# Mutating a minibinder against 3-demethylubiquinone-9 3-methyltransferase

The target is 3-demethylubiquinone-9 3-methyltransferase from Alphaproteobacteria.

Target sequence: MSDIINPCLWFDGQAEEAAHFYASLLPDSHVDAVNRAPADFPDGRKGDVLTVEFTLAGRPFVGLNGGPLFKFNEAVSFQIHCKDQEEVDRLSNALSAIPEAEQCGWVKDKFGLSWQIVPEVLLRLMKASDPGKAQRVMEAMLTMKRIDIAAIERAAEEGHSMNEAARSSMGVE

Starting binder sequence: MSSGLSGEEARNRRRIREIIIKMLEKLERKKKEVDDDDDMDDEEREKKRRKLLLQMNFLMIMLALLQ

The two are predicted to dock like this:
Amino acid sequence: MSDIINPCLWFDGQAEEAAHFYASLLPDSHVDAVNRAPADFPDGRKGDVLTVEFTLAGRPFVGLNGGPLFKFNEAVSFQIHCKDQEEVDRLSNALSAIPEAEQCGWVKDKFGLSWQIVPEVLLRLMKASDPGKAQRVMEAMLTMKRIDIAAIERAAEEGHSMNEAARSSMGVE
Amino acid sequence: MSSGLSGEEARNRRRIREIIIKMLEKLERKKKEVDDDDDMDDEEREKKRRKLLLQMNFLMIMLALLQ
Repeated sequence: MSDIINPCLWFDGQAEEAAHFYASLLPDSHVDAVNRAPADFPDGRKGDVLTVEFTLAGRPFVGLNGGPLFKFNEAVSFQIHCKDQEEVDRLSNALSAIPEAEQCGWVKDKFGLSWQIVPEVLLRLMKASDPGKAQRVMEAMLTMKRIDIAAIERAAEEGHSMNEAARSSMGVE
Repeated sequence: MSSGLSGEEARNRRRIREIIIKMLEKLERKKKEVDDDDDMDDEEREKKRRKLLLQMNFLMIMLALLQ
């Protein structure tokens, strides 16, 4: 048996579509069961998909077609830890449906669910940095929608050159 | 150097934490300006508040990781 706590995600009719979509993006992921309504219900009819059991990255999930009453918001989100820029880009391209919701690696998908797409190198970079490098990495991160690994690595290193150039051009000590 | 933080590592973490706190204070002032702007419509205000809150969330996570 798997974990004793399984996320249950509320959809307005799109639970099966969403389950297949997410399972197509992540390793060890698949739709396990599609359960149909045994009778009519307020937002659907007998035979309509009511719940979907699916697995994402080895973890069991449930999708529920609960109707239009509830909508996802940023109070709940799922973090994906990416090994490189190719994974960040692939997942961001696939998941981000609302460009104005992108910030610091956060995306909102076409069902309204929030995800955080985070490169593993960010943590290592912050732990290995002196204060100047850490500040520049954080400043770069605050300007980003999608996290760009090369950009935060460049920001970490550009301070030495930019400080020298700024002092020269402005005559500042 | 022992198994704990070196003197230099401890000084670096202290300085970084101070930087993060200053950055959070700046974002908090920006959020207050957005909250208090009577000329901004509700949709624009919520969009700006969301951006600032996510930026602050990132910084708070970094602060906790660099304890």

All structures and effects described here come from computation, and none has been confirmed by experiment.

## The polar contacts of helix 2

The first mutant has tyrosine in place of Arg50, in the binder's second helix. The arginine forms a salt bridge with the target's Glu74 but lies near its positively charged Lys108. The mutation is predicted to improve binding and is carried forward. Tyr50 hydrogen bonds to Glu74 and rests against both it and the target's Ala101. In this background, a neutral ring may help by keeping a polar contact while removing the repulsion.

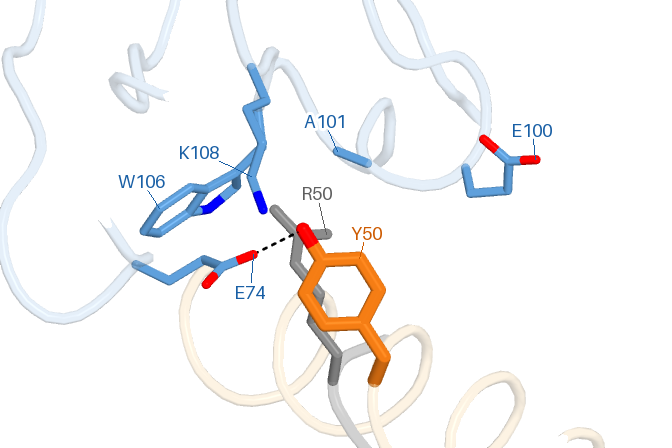
Tyrosine in place of Arg50 near the target's Glu74, Ala101 and Lys108, with the old side chain gray, the new one orange and target residues blue. Only one of the repeated predictions is pictured each time, with dashes for its possible hydrogen bonds; a bond that most other predictions lack is treated as absent in the text.

Further along the helix, valine is tried in place of Gln55, which touches the target's Gln103 and Leu142 and hydrogen bonds to the Leu142 backbone. The modelled interface deteriorates, so glutamine stays. Valine reaches both residues but cannot make the hydrogen bond, a likely cost. The binder's Phe58 also shifts from the target's Met138 and Leu142 toward Leu122, and the binder's Leu59 loses Met138.

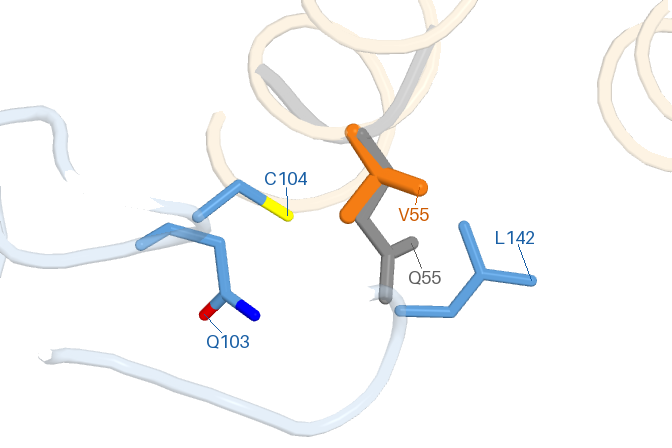
Valine in place of Gln55, with the target's Gln103, Cys104 and Leu142.

## The surface around the target's Pro131 and Met138

The next mutant combines phenylalanine in place of Met1, histidine in place of Arg15 and serine in place of Ile20. Met1 has no lasting target contact, while in helix 1 Arg15 lies against the target's Pro131 and Ile20 against its Met138. Together the mutations are predicted to impair binding severely and are dropped. The binder can no longer be placed reliably. Losing hydrophobic cover over Met138 is a plausible cause, but the three effects cannot be separated.

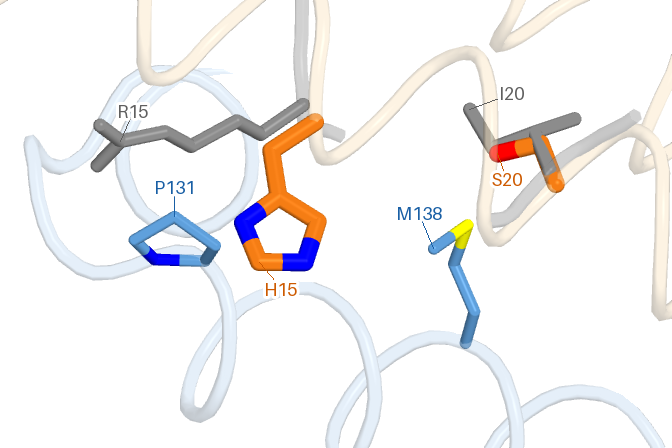
Histidine in place of Arg15 and serine in place of Ile20, with the target's Pro131 and Met138.

Also on helix 1, Met23 touches the target's Met138 and Glu139. With phenylalanine in place of Met23, the modelled interface deteriorates, and methionine is retained. The ring adds contacts with the target's Gln135 and Leu142, but helix 2 loses its own: Phe58 leaves Met138, Met62 trades the target's Met126 for Leu122, and Leu65 leaves the target's Lys127. A rigid, bulky group here probably disturbs how the neighbouring helix sits.

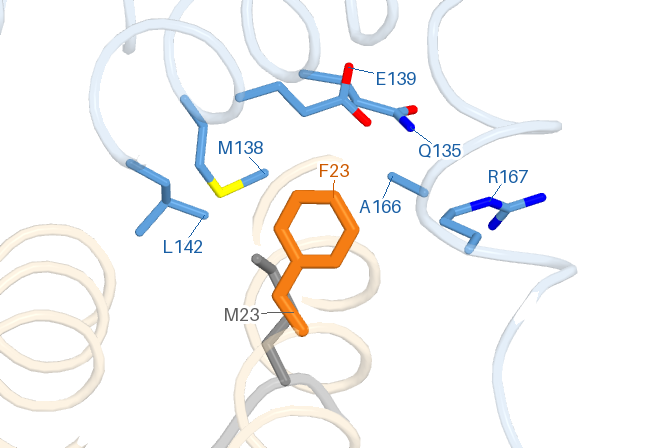
Phenylalanine in place of Met23, with the target's Gln135, Met138, Glu139 and Leu142.

The binder's Phe58 sits in a hydrophobic pocket formed by the target's Cys104, Met138, Met141 and Leu142. Leucine in place of Phe58 is predicted to impair binding and is not kept. It touches only Cys104 and Met141, and the binder's Met62 and Leu65 lose the target's Met126 and Lys127, respectively. Leucine seems too small to span the pocket.

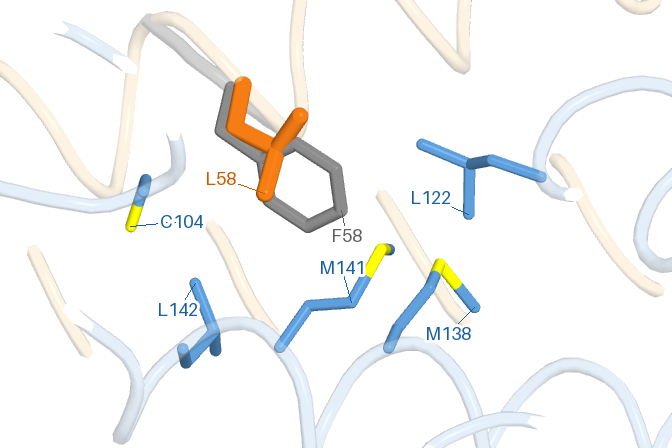
Leucine in place of Phe58, with the target's Cys104, Met138, Met141 and Leu142.

Back on helix 1, tryptophan is tried in place of Ile16, which rests on the target's Pro131 and Ala134. The modelled interface deteriorates sharply, and the mutant is discarded. No dependable bound arrangement emerges, so there are no new contacts to interpret. The large indole may simply lack room against the target helix.

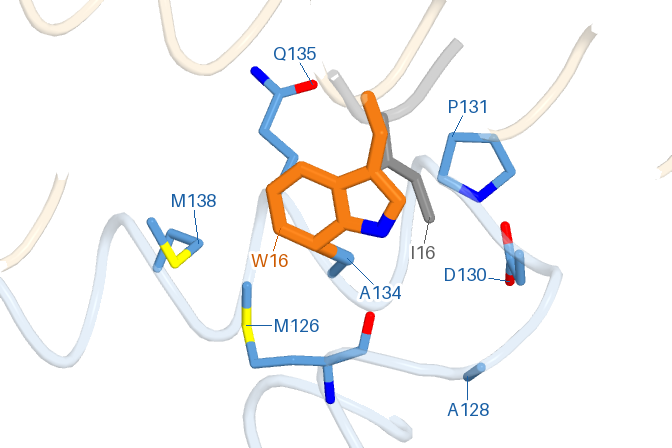
Tryptophan in place of Ile16, with the target's Met126, Pro131, Ala134 and Met138.

Another mutant puts leucine in place of Ile16, changing the shape but not the size of the group facing the target's Pro131 and Ala134. It is predicted to impair binding greatly, so isoleucine remains. Leucine keeps Ala134 but loses Pro131, while the binder's Leu65 and Leu66 come away from the target's Lys127 and Met126. Shape evidently matters, and the position may prefer a side chain that branches next to the backbone.

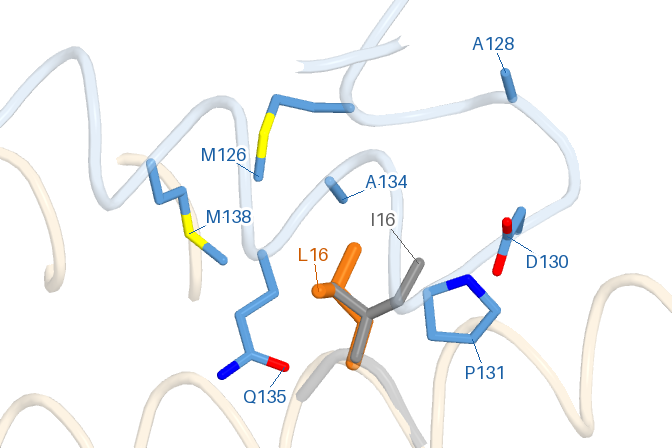
Leucine in place of Ile16, with the target's Met126, Pro131, Ala134 and Met138.

Tyrosine in place of Phe58 adds a hydroxyl to the ring that contacts the target's Cys104, Met138, Met141 and Leu142. The modelled interface deteriorates drastically, and phenylalanine stays. The binder's position becomes uncertain. One likely explanation is that the pocket offers neither space nor a good hydrogen-bond partner for the hydroxyl.

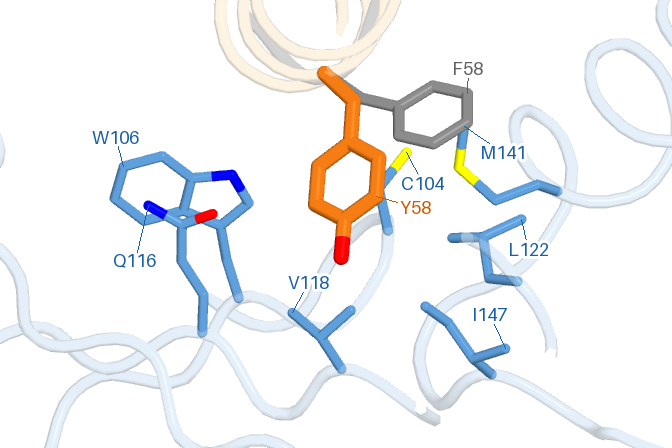
Tyrosine in place of Phe58, with target residues including Cys104, Trp106, Leu122 and Met141.

## The target's strands and the edges of the interface

Three mutations now come together: threonine in place of Ile16, arginine in place of Tyr50 and glutamine in place of Ile61. Ile16 contacts the target's Pro131 and Ala134, Tyr50 its Glu74 and Ala101, and Ile61 only grazes the strand residues Gln79 and Gln116. The modelled interface improves greatly, making this the best design so far, with all three carried forward.

Gln61 hydrogen bonds to both target glutamines. Arg50 regains its salt bridge with Glu74 and bonds to the Ala101 backbone, though it is again near Lys108. Thr16, branched like isoleucine but smaller, only brushes the target, and the binder's Asn57 loses the target's Trp106. Matching a polar side chain to polar strand residues is an appealing explanation, but no mutation is isolated. In particular, the result does not show that arginine outperforms tyrosine at position 50.

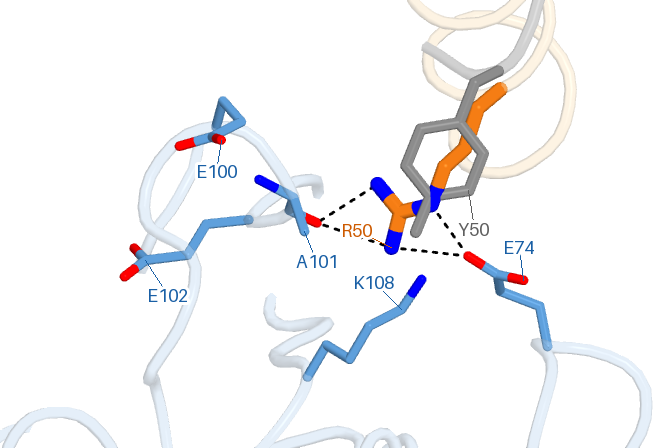
Arginine in place of Tyr50, with the target's Glu74, Ala101 and Lys108.

The following mutant has glutamate in place of Ser3, histidine in place of Arg13 and arginine in place of Lys47. Of the old residues, only Arg13 reaches the target, lightly touching Lys127. Predicted binding is essentially unchanged, and the set is not adopted. His13 hydrogen bonds to the Lys127 backbone, while the other two remain without steady contacts. An added hydrogen bond need not bring a net gain.

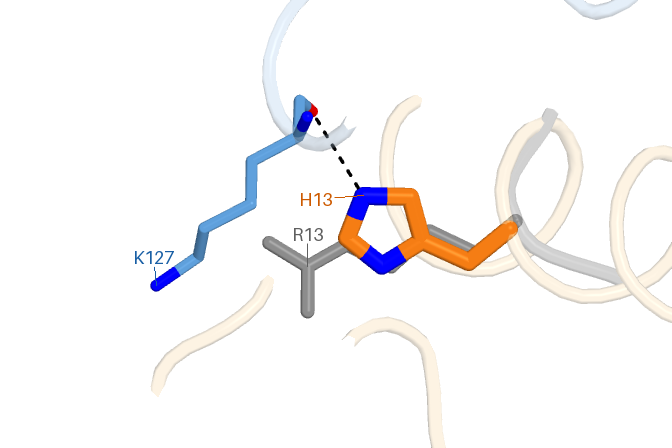
Histidine in place of Arg13, with the target's Lys127.

Next come valine in place of Ile19, aspartate in place of Leu65 and glutamate in place of Leu66. Ile19 touches the target's Pro131 and Gln135, Leu65 its Leu123 and Lys127, and Leu66 its Met126. This combination is predicted to impair binding heavily and is set aside. Val19 keeps only Gln135, while Asp65 and Glu66 merely skim Leu123 and Met126. Charged groups probably suit this hydrophobic patch poorly, although the shorter residue at position 19 may share the blame.

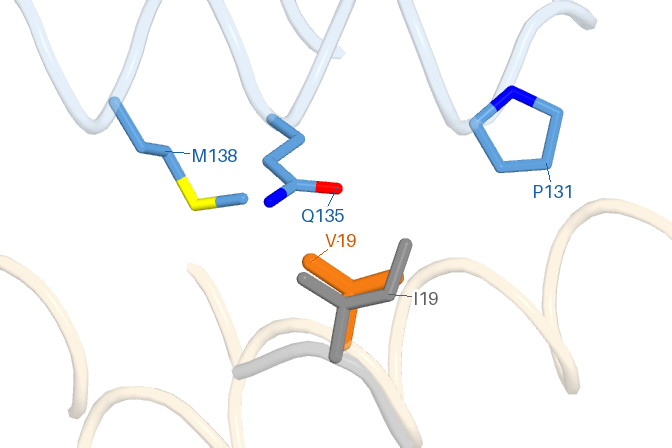
Valine in place of Ile19, with the target's Pro131, Gln135 and Met138.

## The middle of helix 2 and its surroundings

Alanine in place of Phe58 removes the ring from among the target's Cys104, Met138, Met141 and Leu142. The modelled interface deteriorates, and the best design so far keeps phenylalanine. Like leucine, alanine contacts only Cys104 and Met141. The binder's Met62 picks up the target's Leu123, which apparently cannot make up for an underfilled pocket.

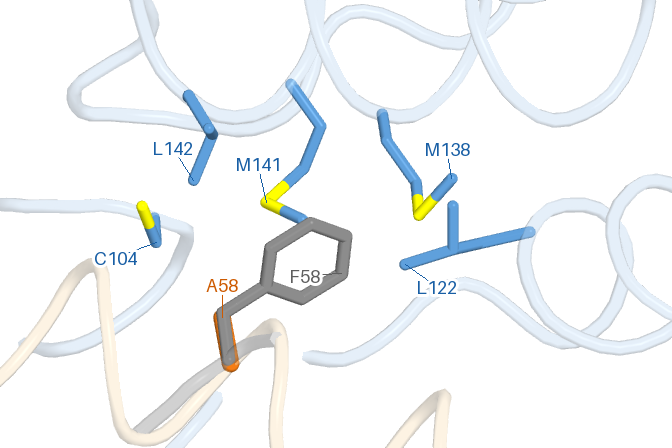
Alanine in place of Phe58, with the target's Cys104, Met138, Met141 and Leu142.

One turn away, the binder's Leu54 lies on the target's Gln103 and Trp106. Glutamate in place of Leu54 is predicted to impair binding strongly and is rejected. It keeps both contacts but brings a negative charge close to the target's Glu74, and the binder's Lys51 loses Gln103. Repulsion and the cost of partly burying a carboxylate are the likely reasons.

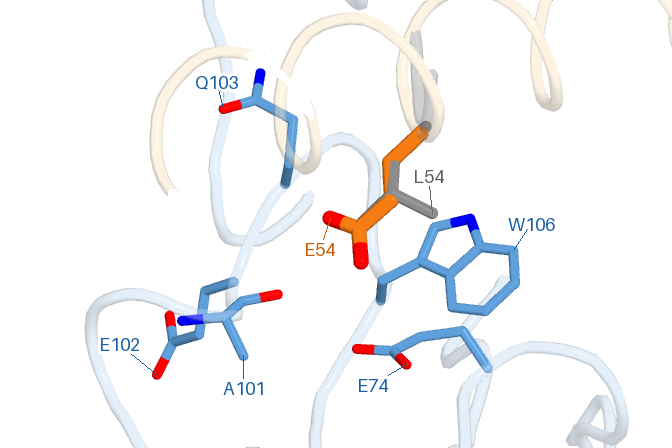
Glutamate in place of Leu54, with the target's Glu74, Gln103 and Trp106.

The binder's Gln61 hydrogen bonds to the target's Gln79 and Gln116. With glutamate in place of Gln61, the modelled interface is about as good as before, and glutamine is retained. Glu61 bonds to Gln79 alone. This suggests that the site tolerates a negative charge and that the bond to Gln116 is dispensable.

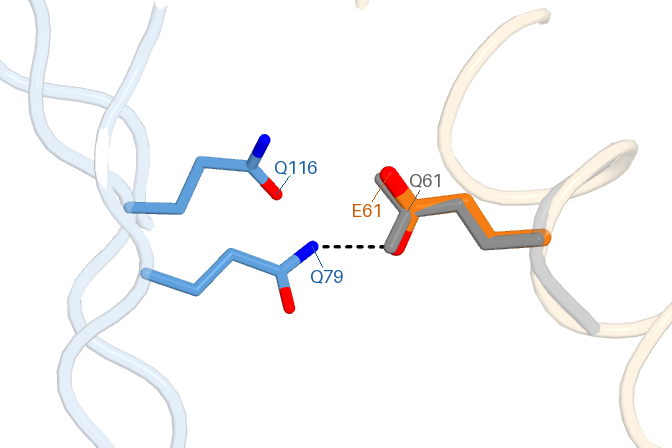
Glutamate in place of Gln61, with the target's Gln79 and Gln116.

Another mutant combines tryptophan in place of Phe58, leucine in place of Gln61 and alanine in place of Leu66. The old residues respectively fill the pocket, bond to the target's Gln79 and Gln116, and touch its Met126. The modelled interface deteriorates substantially, and none is kept. Trp58 bonds to the target's Cys104 backbone and contacts Cys104, Val118, Leu122 and Met141, but leaves Met138 and Leu142. Leu61 and Ala66 make no steady contact. The binder's Met62 gains Met138, but its Leu54 and Gln55 lose the target's Gln103, and its Leu65 loses Leu123. The larger ring may displace the helix, though the other mutations remove contacts too.

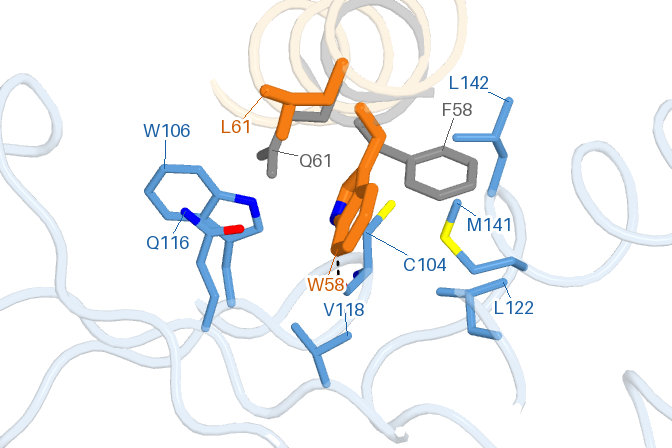
Tryptophan in place of Phe58 and leucine in place of Gln61, with the target's Cys104, Gln116, Val118, Leu122 and Met141.

Histidine in place of Arg13 is tried again, now with glycine in place of Asp38 and tyrosine in place of Leu63. Arg13 grazes the target's Lys127, while Asp38, in a binder loop, and Leu63 have no stable target contact. The mutant is predicted to improve binding and is adopted. His13 bonds to the Lys127 backbone and now also nestles against that residue, whereas Gly38 and Tyr63 stay off the target. Since histidine appeared earlier without a net gain, the contacts do not fully explain this result.

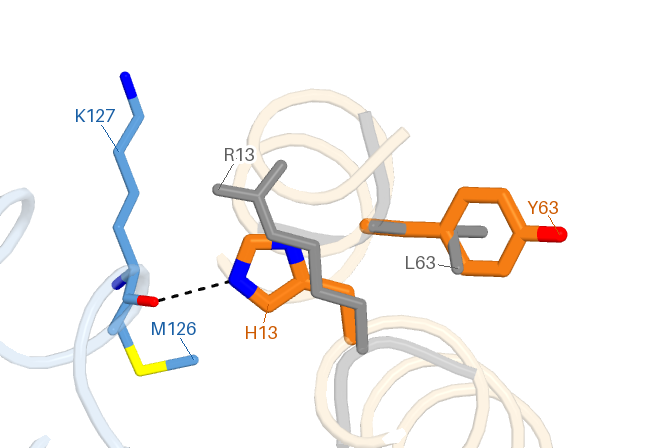
Histidine in place of Arg13 and tyrosine in place of Leu63, with the target's Met126 and Lys127.

## What the target wants from a binder

That mutant is the best design overall, with a confidently modelled interface and much better predicted binding than the start. It differs from the starting binder by His13, Thr16, Gly38, Gln61 and Tyr63.

Final binder sequence: MSSGLSGEEARNHRRTREIIIKMLEKLERKKKEVDDDGDMDDEEREKKRRKLLLQMNFLMQMYALLQ

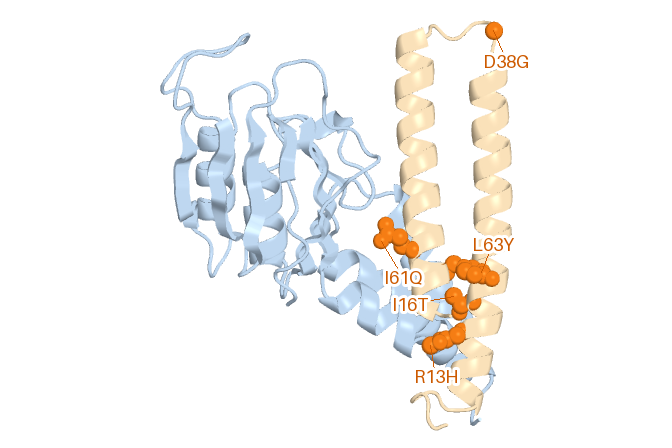
The whole final complex, with the target pale blue, the binder pale orange and the side chains that differ from the start as orange spheres.

On the binder's helix 2, the predictions favor phenylalanine at position 58, filling the target's pocket of Cys104, Met138, Met141 and Leu142. They favor leucine at 54 against the target's Trp106, and glutamine at 55 to reach its Leu142 backbone. Position 61 suits glutamine or glutamate facing the target's Gln79. Position 50 accommodates tyrosine or arginine beside the target's Glu74, with tyrosine ahead in the only direct comparison. Hydrophobic residues at 62, 65 and 66 cover the target's Leu123, Met126 and Lys127.

On helix 1, the favored design keeps Ile19, Ile20 and a flexible Met23 over the target's Pro131, Gln135 and Met138. It has a compact, branched threonine at 16 and histidine at 13, though both were tested only in combinations.

The predictions argue against shrinking or enlarging Phe58, tryptophan or leucine at 16, phenylalanine at 23, valine at 55 and a negative charge at 54. With less certainty, they also disfavor serine at 20 and acidic residues at 65 and 66.